Mutating a minibinder against (5-formylfuran-3-yl)methyl phosphate synthase

The target is (5-formylfuran-3-yl)methyl phosphate synthase from Pseudomonadota.

Target sequence: MIDNLKGRRPAFLASVTSAAEASLVLAGGAGVIDCKDPSAGALGALPEAVVREIVEAVSGRLPVSATVGDLPPQPSALVEAVEHMAATGVEIVKVGFFGDDDARPAISALGKAKLGRARLVAVLMADQAPDFDLIPHFAANGFAGVMLDTANKAAGRLPTVLPASELSKFVLLARKSGLMSGLAGSLRLEDIAPLASLGSDVLGFRGALCETGRSSKLDPARVAAVRLEINRVQTIETAREKSVA

Starting binder: SSEEFRRRALRIITEYTSSEDNDVSSRGLLALGKAYEGARSGGPEEAEEAFRDAIAELDELAAAGEATRSDRIARQILQELLDSYIALRAEREQ

Computed backbone of the complex, before any changes:
């Protein structure tokens, strides 16, 4: 399914909590539907039954991803969680790597997980001194992509947590390793154009789509506004790619 | 027809916001998003209300001295769409 991000970059990833919200962002022009519980941590897992309902409602029209929670870096626990989430029928399972713990044993174990058709995307935390040296290890272990997000939402928006030079380095390292790159972390409308210019494959949103905050209801007008700006920057990036050729 | 107008409104808003040199502000984008969603999903009364609300937001932005050139053009585009929509309704009521 990440291989099916054949459209123009960046793809509009919308985080949702229910089948009703999934239908709303699908109609609003999202490019990826992400199952995440904003009340259960930075990468809070939705119940598997809810994820199955979302997969059924989307019915193959868009890639669906799901997070597995803010789990400790225990290899066996992570493998069990990703295998359970993969069984819901999502195309993408997103796994967070939090804190200072050595991630390499968990990455190796996840590379052997039985995921059927699902692919893994690693999430590094921009506010936790992320180790970009892990990016080649994700690729060597069969991950399809890597994203930046924030662990503590009070830390601010992604561009205020990491400088543009570090974000650019992240995107370049992901591309060099053949991985999809994604940027998220309390993004606003005004962040779309600067971040798109870095060449990321995906931009991820939740709070900007909501009425009053990431735990409130989705606002269709806000979804439309994000979609319009994403469409604009996709047009710009397509033109840049053609002019370099 | 009402469906044809809806498609035209959505196309015009999308094409306007896609311009490389477009400097619509974040508040202007939110106003355009409101108009877009009203046209996309609303019935006739909801669509008209959404256009009026979006225009009011852009007028407020202009009155505050915060509107960009593209915000002002967006306001003009929405007014022309609203006027066309009102004219279409008036025709059907004859």
């Amino acid at each position: 399914m990440i291989d099916n991000l054949k459209g123009r970059r960046p793809a509009f990833l919308a985080s949702v909590t229910s089948a009703a919200e999934a239908s709303l962002v699908l109609a609003g022009g999202a490019g990826v539907i992400d199952c995440k519980d904003p009340s259960a941590g930075a990468l809070g897992a939705l119940p598997e039954a809810v994820v199955r309902e979302i997969v059924e409602a989307v019915s193959g029209r868009l890639p669906v991803s799901a997070t597995v929670g803010d789990l400790p870096p225990q290899p066996s626990a992570l493998v069990e969680a990703v295998e359970h989430m993969a069984a819901t029928g999502v195309e993408i399972v997103k796994v967070g790597f939090f804190g200072d713990d050595d991630a390499r044993p968990a990455i190796s174990a996840l590379g052997k997980a039985k995921l059927g058709r699902a692919r893994l995307v690693a999430v590094l935390m921009a506010d936790q001194a992320p180790d970009f040296d892990l990016i080649p290890h994700f690729a060597a272990n069969g991950f399809a992509g890597v994203m930046l997000d924030t662990a503590n939402k009070a830390a601010g928006r992604l561009p205020t947590v990491l400088p543009a030079s570090e974000l650019s380095k992240f995107v370049l390292l992901a591309r060099k390793s053949g991985l999809m790159s994604g940027l998220a972390g309390s993004l606003r409308l005004e962040d779309i154009a600067p971040l798109a210019s870095l060449g990321s494959d995906v931009l991820g949103f939740r709070g900007a789509l909501c009425e009053t905050g990431r735990s409130s209801k989705l606002d269709p007008a806000r979804v439309a506004a994000v979609r319009l700006e994403i469409n604009r920057v996709q047009t710009i990036e397509t033109a840049r790619e053609k002019s370099v050729a | 027809s009402s469906e044809e107008f809806r498609r035209r409104a959505l196309r015009i808003i999308t094409e306007y916001t896609s311009s490389e040199d477009n400097d619509v502000s974040s508040r202007g984008l939110l106003a355009l998003g409101k108009a877009y969603e009203g046209a996309r999903s609303g019935g006739p009364e909801e669509a008209e209300e959404a256009f009026r609300d979006a225009i009011a937001e852009l007028d407020e932005l202009a009155a505050a001295g915060e509107a960009t050139r593209s915000d002002r053009i967006a306001r003009q585009i929405l007014q022309e769409l609203l006027d066309s929509y009102i004219a279409l309704r008036a025709e059907r009521e004859q």

All structures here are predictions, and each effect on binding is computed from them rather than measured.

1. What does E4->R, in the binder's first helix, do? Result: The mutant is a better predicted binder. Neither the glutamate nor the arginine makes steady contact with the target, so the contacts do not explain the gain. Reversing the charge may act indirectly, on the helix or on overall electrostatics. R4 is carried forward.

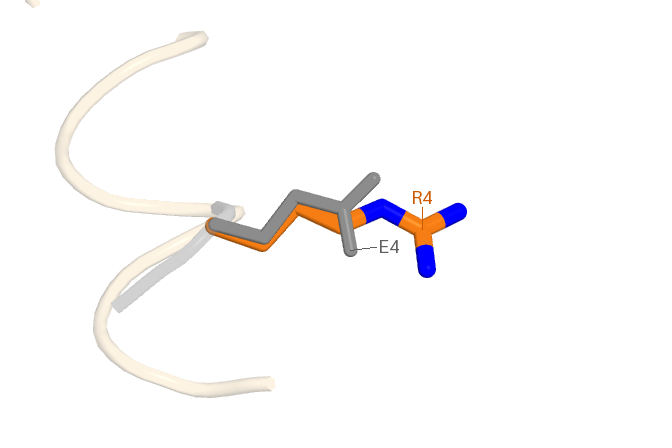
E4->R, with the old side chain in gray and the new in orange; target residues, blue in these close-ups, are too distant to be drawn. These views use one predicted model apiece and draw its polar contacts as dashes; only those that persist from model to model count as bonds in the text.

2. How does the binder respond to S18->A in helix 1 together with R40->Q in helix 2? Result: The modelled interface deteriorates sharply. In the best design so far, S18 hydrogen-bonds to target N231 and R40 packs against target A27, whereas the mutant cannot be placed reliably on the target. Alanine lacks the hydroxyl for that bond, and glutamine is shorter than arginine and uncharged. Either change could be responsible, and both are dropped.

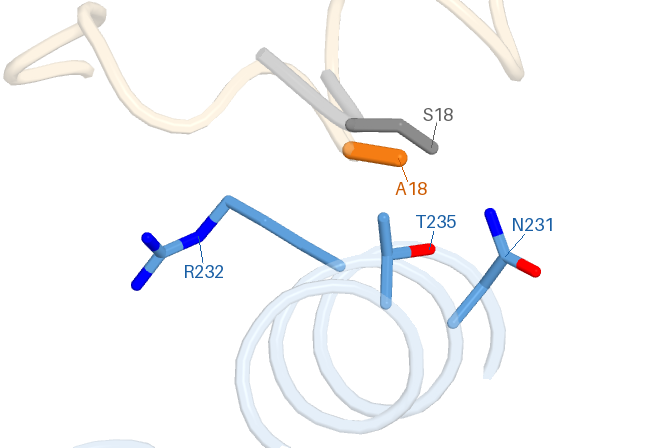
S18->A laid onto the earlier design's pose, with target N231, R232 and T235.

3. What happens with E37->Q in helix 2? Result: This mutation is predicted to be highly damaging. Binder E37 rests against target P220 and A221, but with glutamine there is no dependable binding arrangement. The two side chains are almost the same size, which suggests that the negative charge matters, although these packing contacts do not show why. E37 stays.

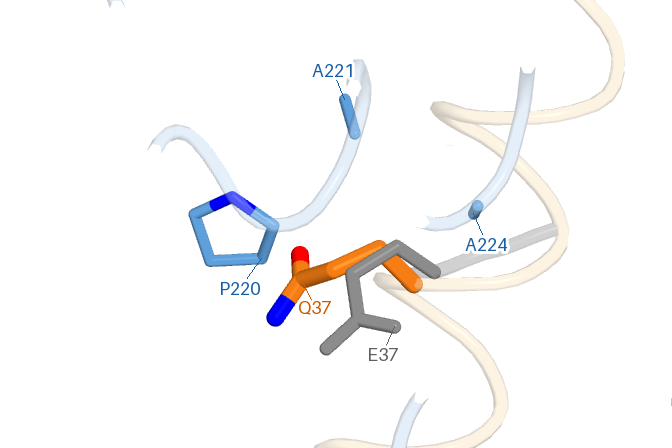
E37->Q, with target P220, A221 and A224.

4. What is the effect of G33->D, also in helix 2? Result: The mutant is a poorer predicted binder. Binder G33 only grazes target A221, A224, A225 and L228. The mutant binds in a different pose, where D33 forms salt bridges with target R232 and R240 and packs against I236. The original nonpolar patch probably has no room for a charged side chain, and the new salt bridges do not appear to make up for the move. Glycine is kept.

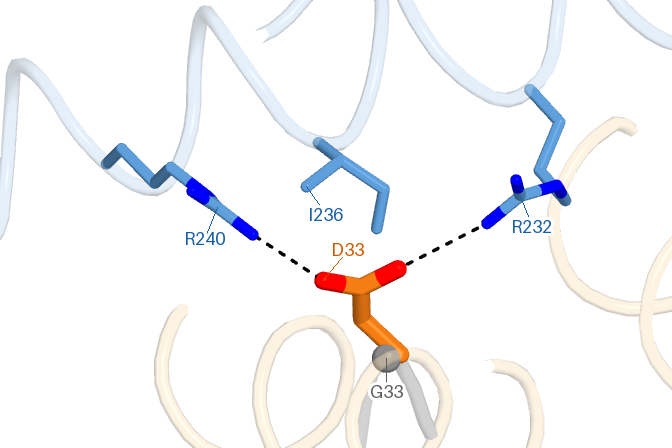
G33->D, with the old binder laid onto the new pose and target R232, I236 and R240 drawn.

5. How does L29->F in helix 2 fare? Result: The change is predicted to be strongly deleterious. Binder L29 nestles among target L189, A225, L228 and E229, while the phenylalanine mutant finds no convincing position on the target. Both residues are hydrophobic, so the likely problem is shape: a broad, rigid ring may not fit where a branched leucine does. L29 remains.

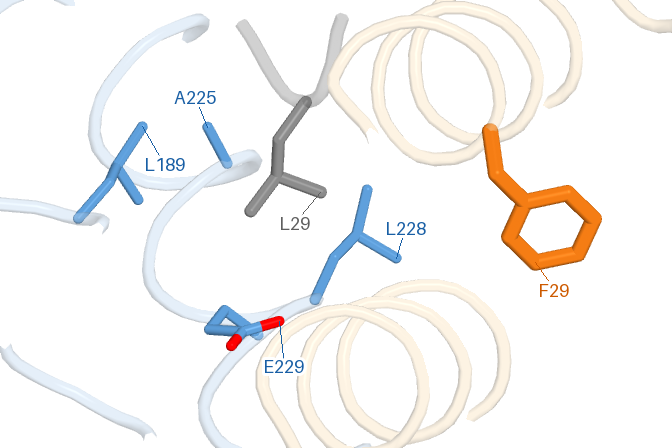
L29->F laid onto the earlier design's pose, with target L189, A225, L228 and E229.

6. What follows from Y36->N in helix 2? Result: The modelled interface deteriorates severely. Binder Y36 lies against target A224 and L228, and with asparagine the placement of the binder becomes uncertain. A short polar amide presumably cannot cover this nonpolar surface as the aromatic ring does. The tyrosine is retained.

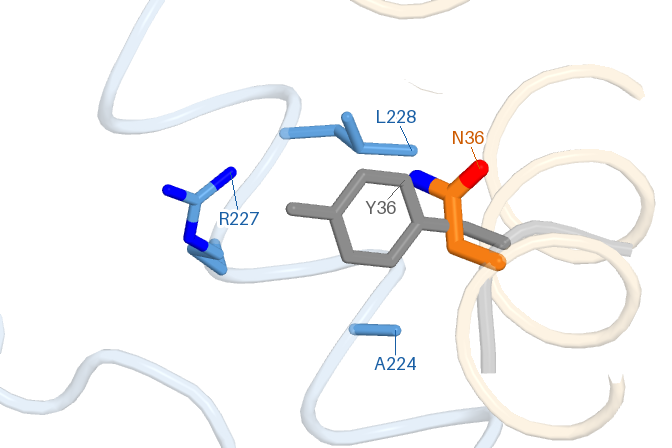
Y36->N laid onto the earlier design's pose, with target A224, R227 and L228.

7. What does S2->L, at the start of helix 1, do? Result: It is predicted to be beneficial. Position 2 has no stable contact with the target as either serine or leucine, so no direct interaction accounts for this. Leucine generally favors helices more than serine does, which is one possible reason. L2 joins R4 in the best design so far.

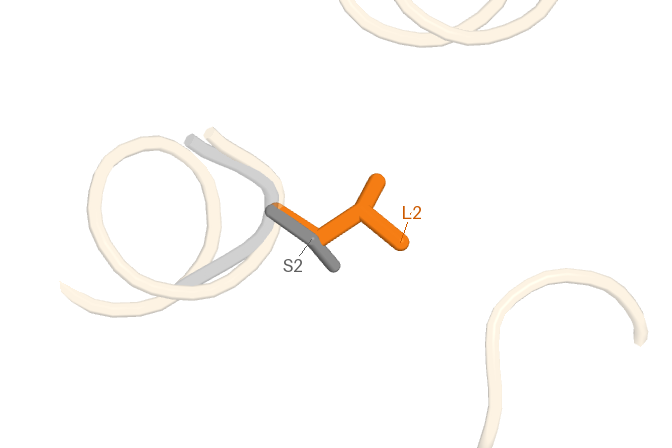
S2->L, with no target residue near enough to be drawn.

8. What about T14->S in helix 1? Result: This mutant is a much poorer predicted binder. Binder T14 brushes target R227, L228 and N231 only lightly, yet the serine mutant yields no trustworthy complex. Serine keeps the hydroxyl and loses a methyl group, which may help fill the space beside L228. Such light contacts do not readily explain so large an effect. T14 is kept.

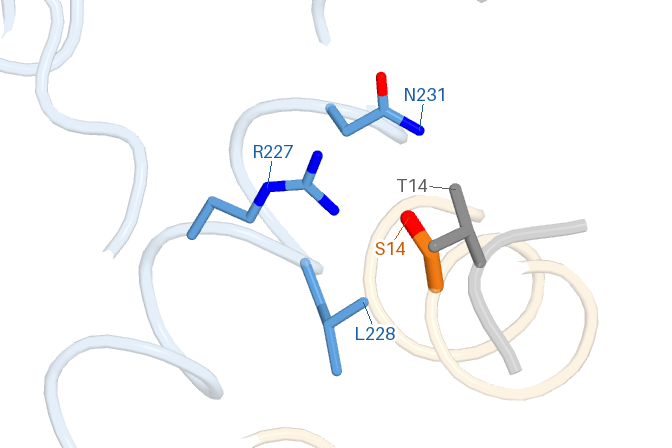
T14->S laid onto the earlier design's pose, with target R227, L228 and N231.

9. How does E37->Q fare now that the binder carries L2? Result: The mutation is again predicted to be very damaging. E37 packs against target P220 and A221 beforehand, and the glutamine mutant has no well-defined pose. The same outcome in both backgrounds supports the inference that the carboxylate is important, so glutamate stays.

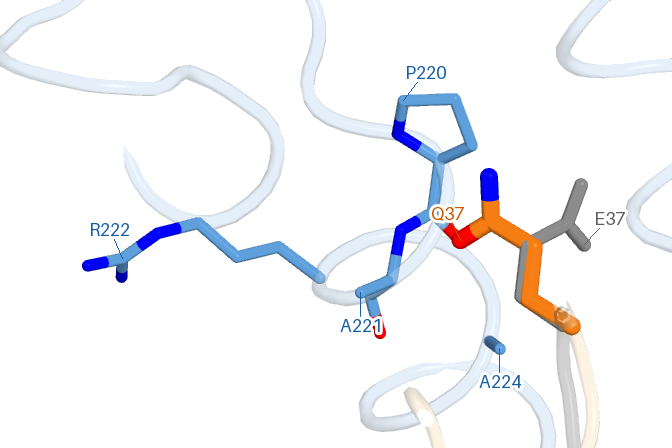
E37->Q laid onto the earlier design's pose, with target P220, A221, R222 and A224.

10. What does R40->V do on its own? Result: The modelled interface deteriorates greatly. Binder R40 reaches target A27, far along the sequence from the other contacted residues, whereas valine keeps no steady contact. It is probably too short to span the gap, and it also removes a positive charge. The mutation is discarded.

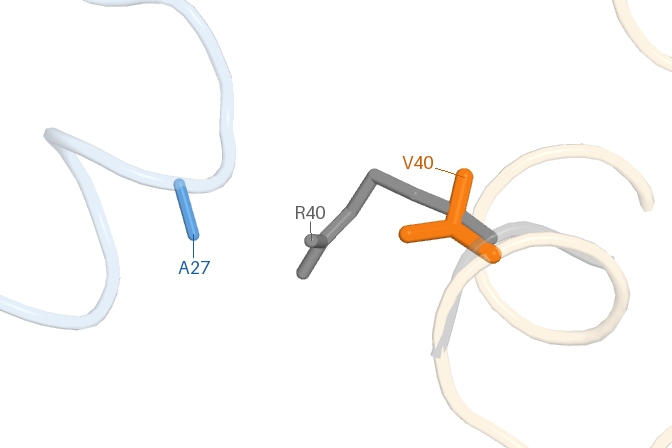
R40->V, with target A27.

11. And what of R40->L? Result: Leucine too is predicted to be strongly deleterious. Arginine's packing against target A27 dwindles to a faint touch. Although alanine is a nonpolar partner, a hydrophobic side chain alone does not seem to be enough. Arginine's reach, its charge or both may be needed, and R40 is retained.

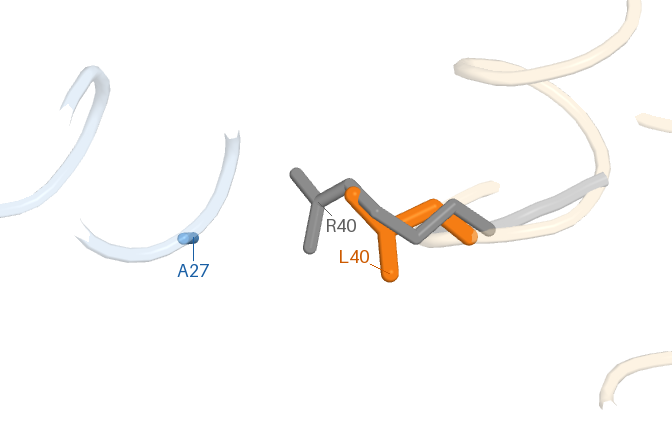
R40->L, with target A27.

12. What happens when T17->V in helix 1 is paired with L30->I in helix 2? Result: The double mutant is a far better predicted binder. Binder T17 only skims target L228 and R232, while V17 packs against both. Valine replaces threonine's hydroxyl with a methyl, which plausibly suits the leucine and the aliphatic stretch of the arginine. I30 packs against target L189, as L30 did. Elsewhere, binder S26 gains a hydrogen bond to target E190, also seen in the starting design, and binder E37 loses its contact with target A221. Neither mutation is tested alone, so the credit cannot be divided. Both are carried forward.

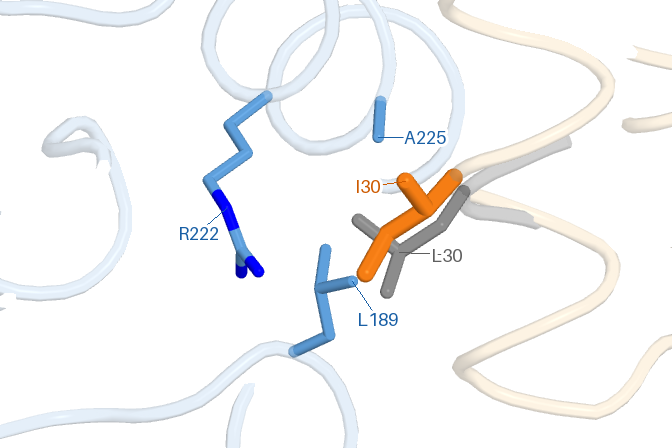
L30->I, with target L189, R222 and A225.

13. What is the effect of L29->Y with R40->I? Result: The pair is predicted to be highly damaging. Before the change, binder L29 contacts target L189, A225, L228 and E229, and binder R40 contacts target A27. Afterwards, no reliable pose emerges. Tyrosine resembles the phenylalanine of mutant 5, and isoleucine resembles the replacements in mutants 10 and 11, so either or both could be the cause. Neither is adopted.

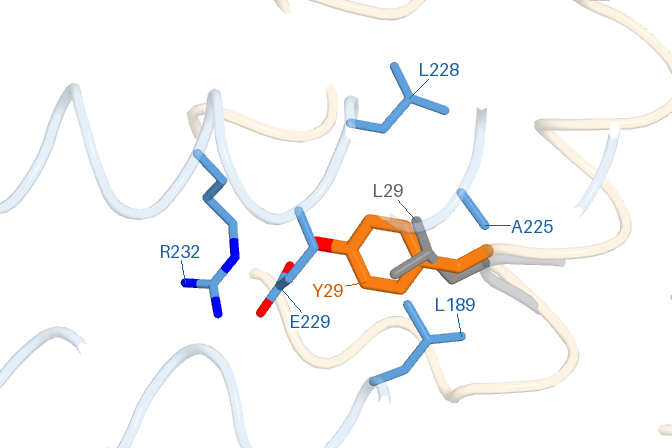
L29->Y laid onto the earlier design's pose, with target L189, A225, L228, E229 and R232.

14. How does the binder respond to L29->A? Result: The modelled interface deteriorates substantially. Alanine just grazes target L189 and A225 and gives up leucine's contacts with L228 and E229. Binder Y36 also loses its packing against target A224. Taken with the aromatic mutants, this suggests a site that must be filled but not overfilled. L29 stays.

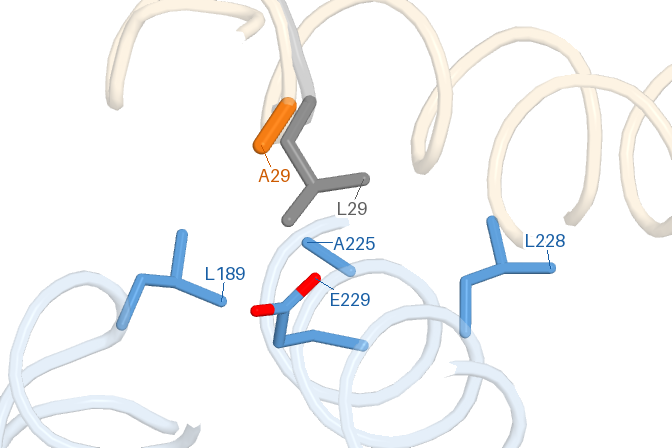
L29->A, with target L189, A225, L228 and E229.

15. What does I13->Y in helix 1 do? Result: The mutant is a much poorer predicted binder. Binder I13 packs against target L228, but the tyrosine mutant cannot be positioned with confidence. The larger ring and its hydroxyl may crowd a spot suited to a compact aliphatic side chain. I13 is kept.

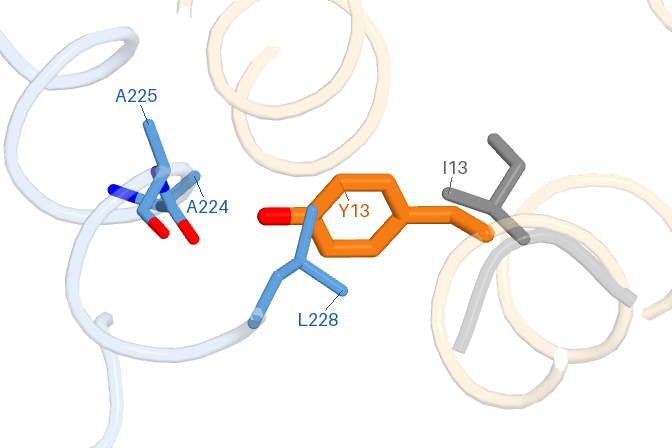
I13->Y laid onto the earlier design's pose, with target A224, A225 and L228.

The best design overall is mutant 12, which carries S2->L, E4->R, T17->V and L30->I. It is a far better predicted binder than the starting design, and its interface is modelled with confidence.

Final binder: SLERFRRRALRIITEYVSSEDNDVSSRGLIALGKAYEGARSGGPEEAEEAFRDAIAELDELAAAGEATRSDRIARQILQELLDSYIALRAEREQ

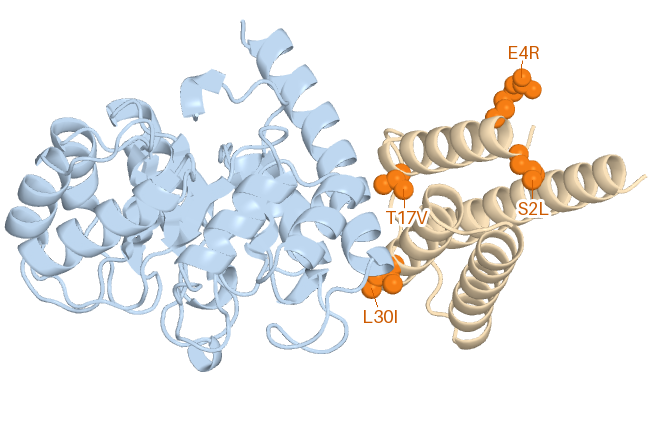
The final complex, with the target in pale blue, the binder in pale orange and the side chains that differ from the start as orange spheres.

What does this target want from a binder? The predictions favor closely fitted nonpolar packing on its helical surface. Binder I13, V17, L29 and Y36 converge on target L228, while binder L29 and I30 cover target L189. That calls for compact aliphatic side chains at 13, 17 and 30, leucine at 29 and an aromatic ring at 36, with V17 and I30 supported only as a pair.

Around this core, the models favor threonine at binder position 14, glycine at 33, glutamate at 37 against target P220, and a long arginine at 40 reaching target A27. Binder S18 and S26 supply hydrogen bonds to target N231 and E190, though neither is tested alone. Binder L2 and R4 are predicted to help without steady target contact.

The predictions argue against aromatic rings at binder positions 13 and 29, aspartate at 33 and neutralizing E37. They also disfavor trimming the side chains at 14, 29, 36 or 40.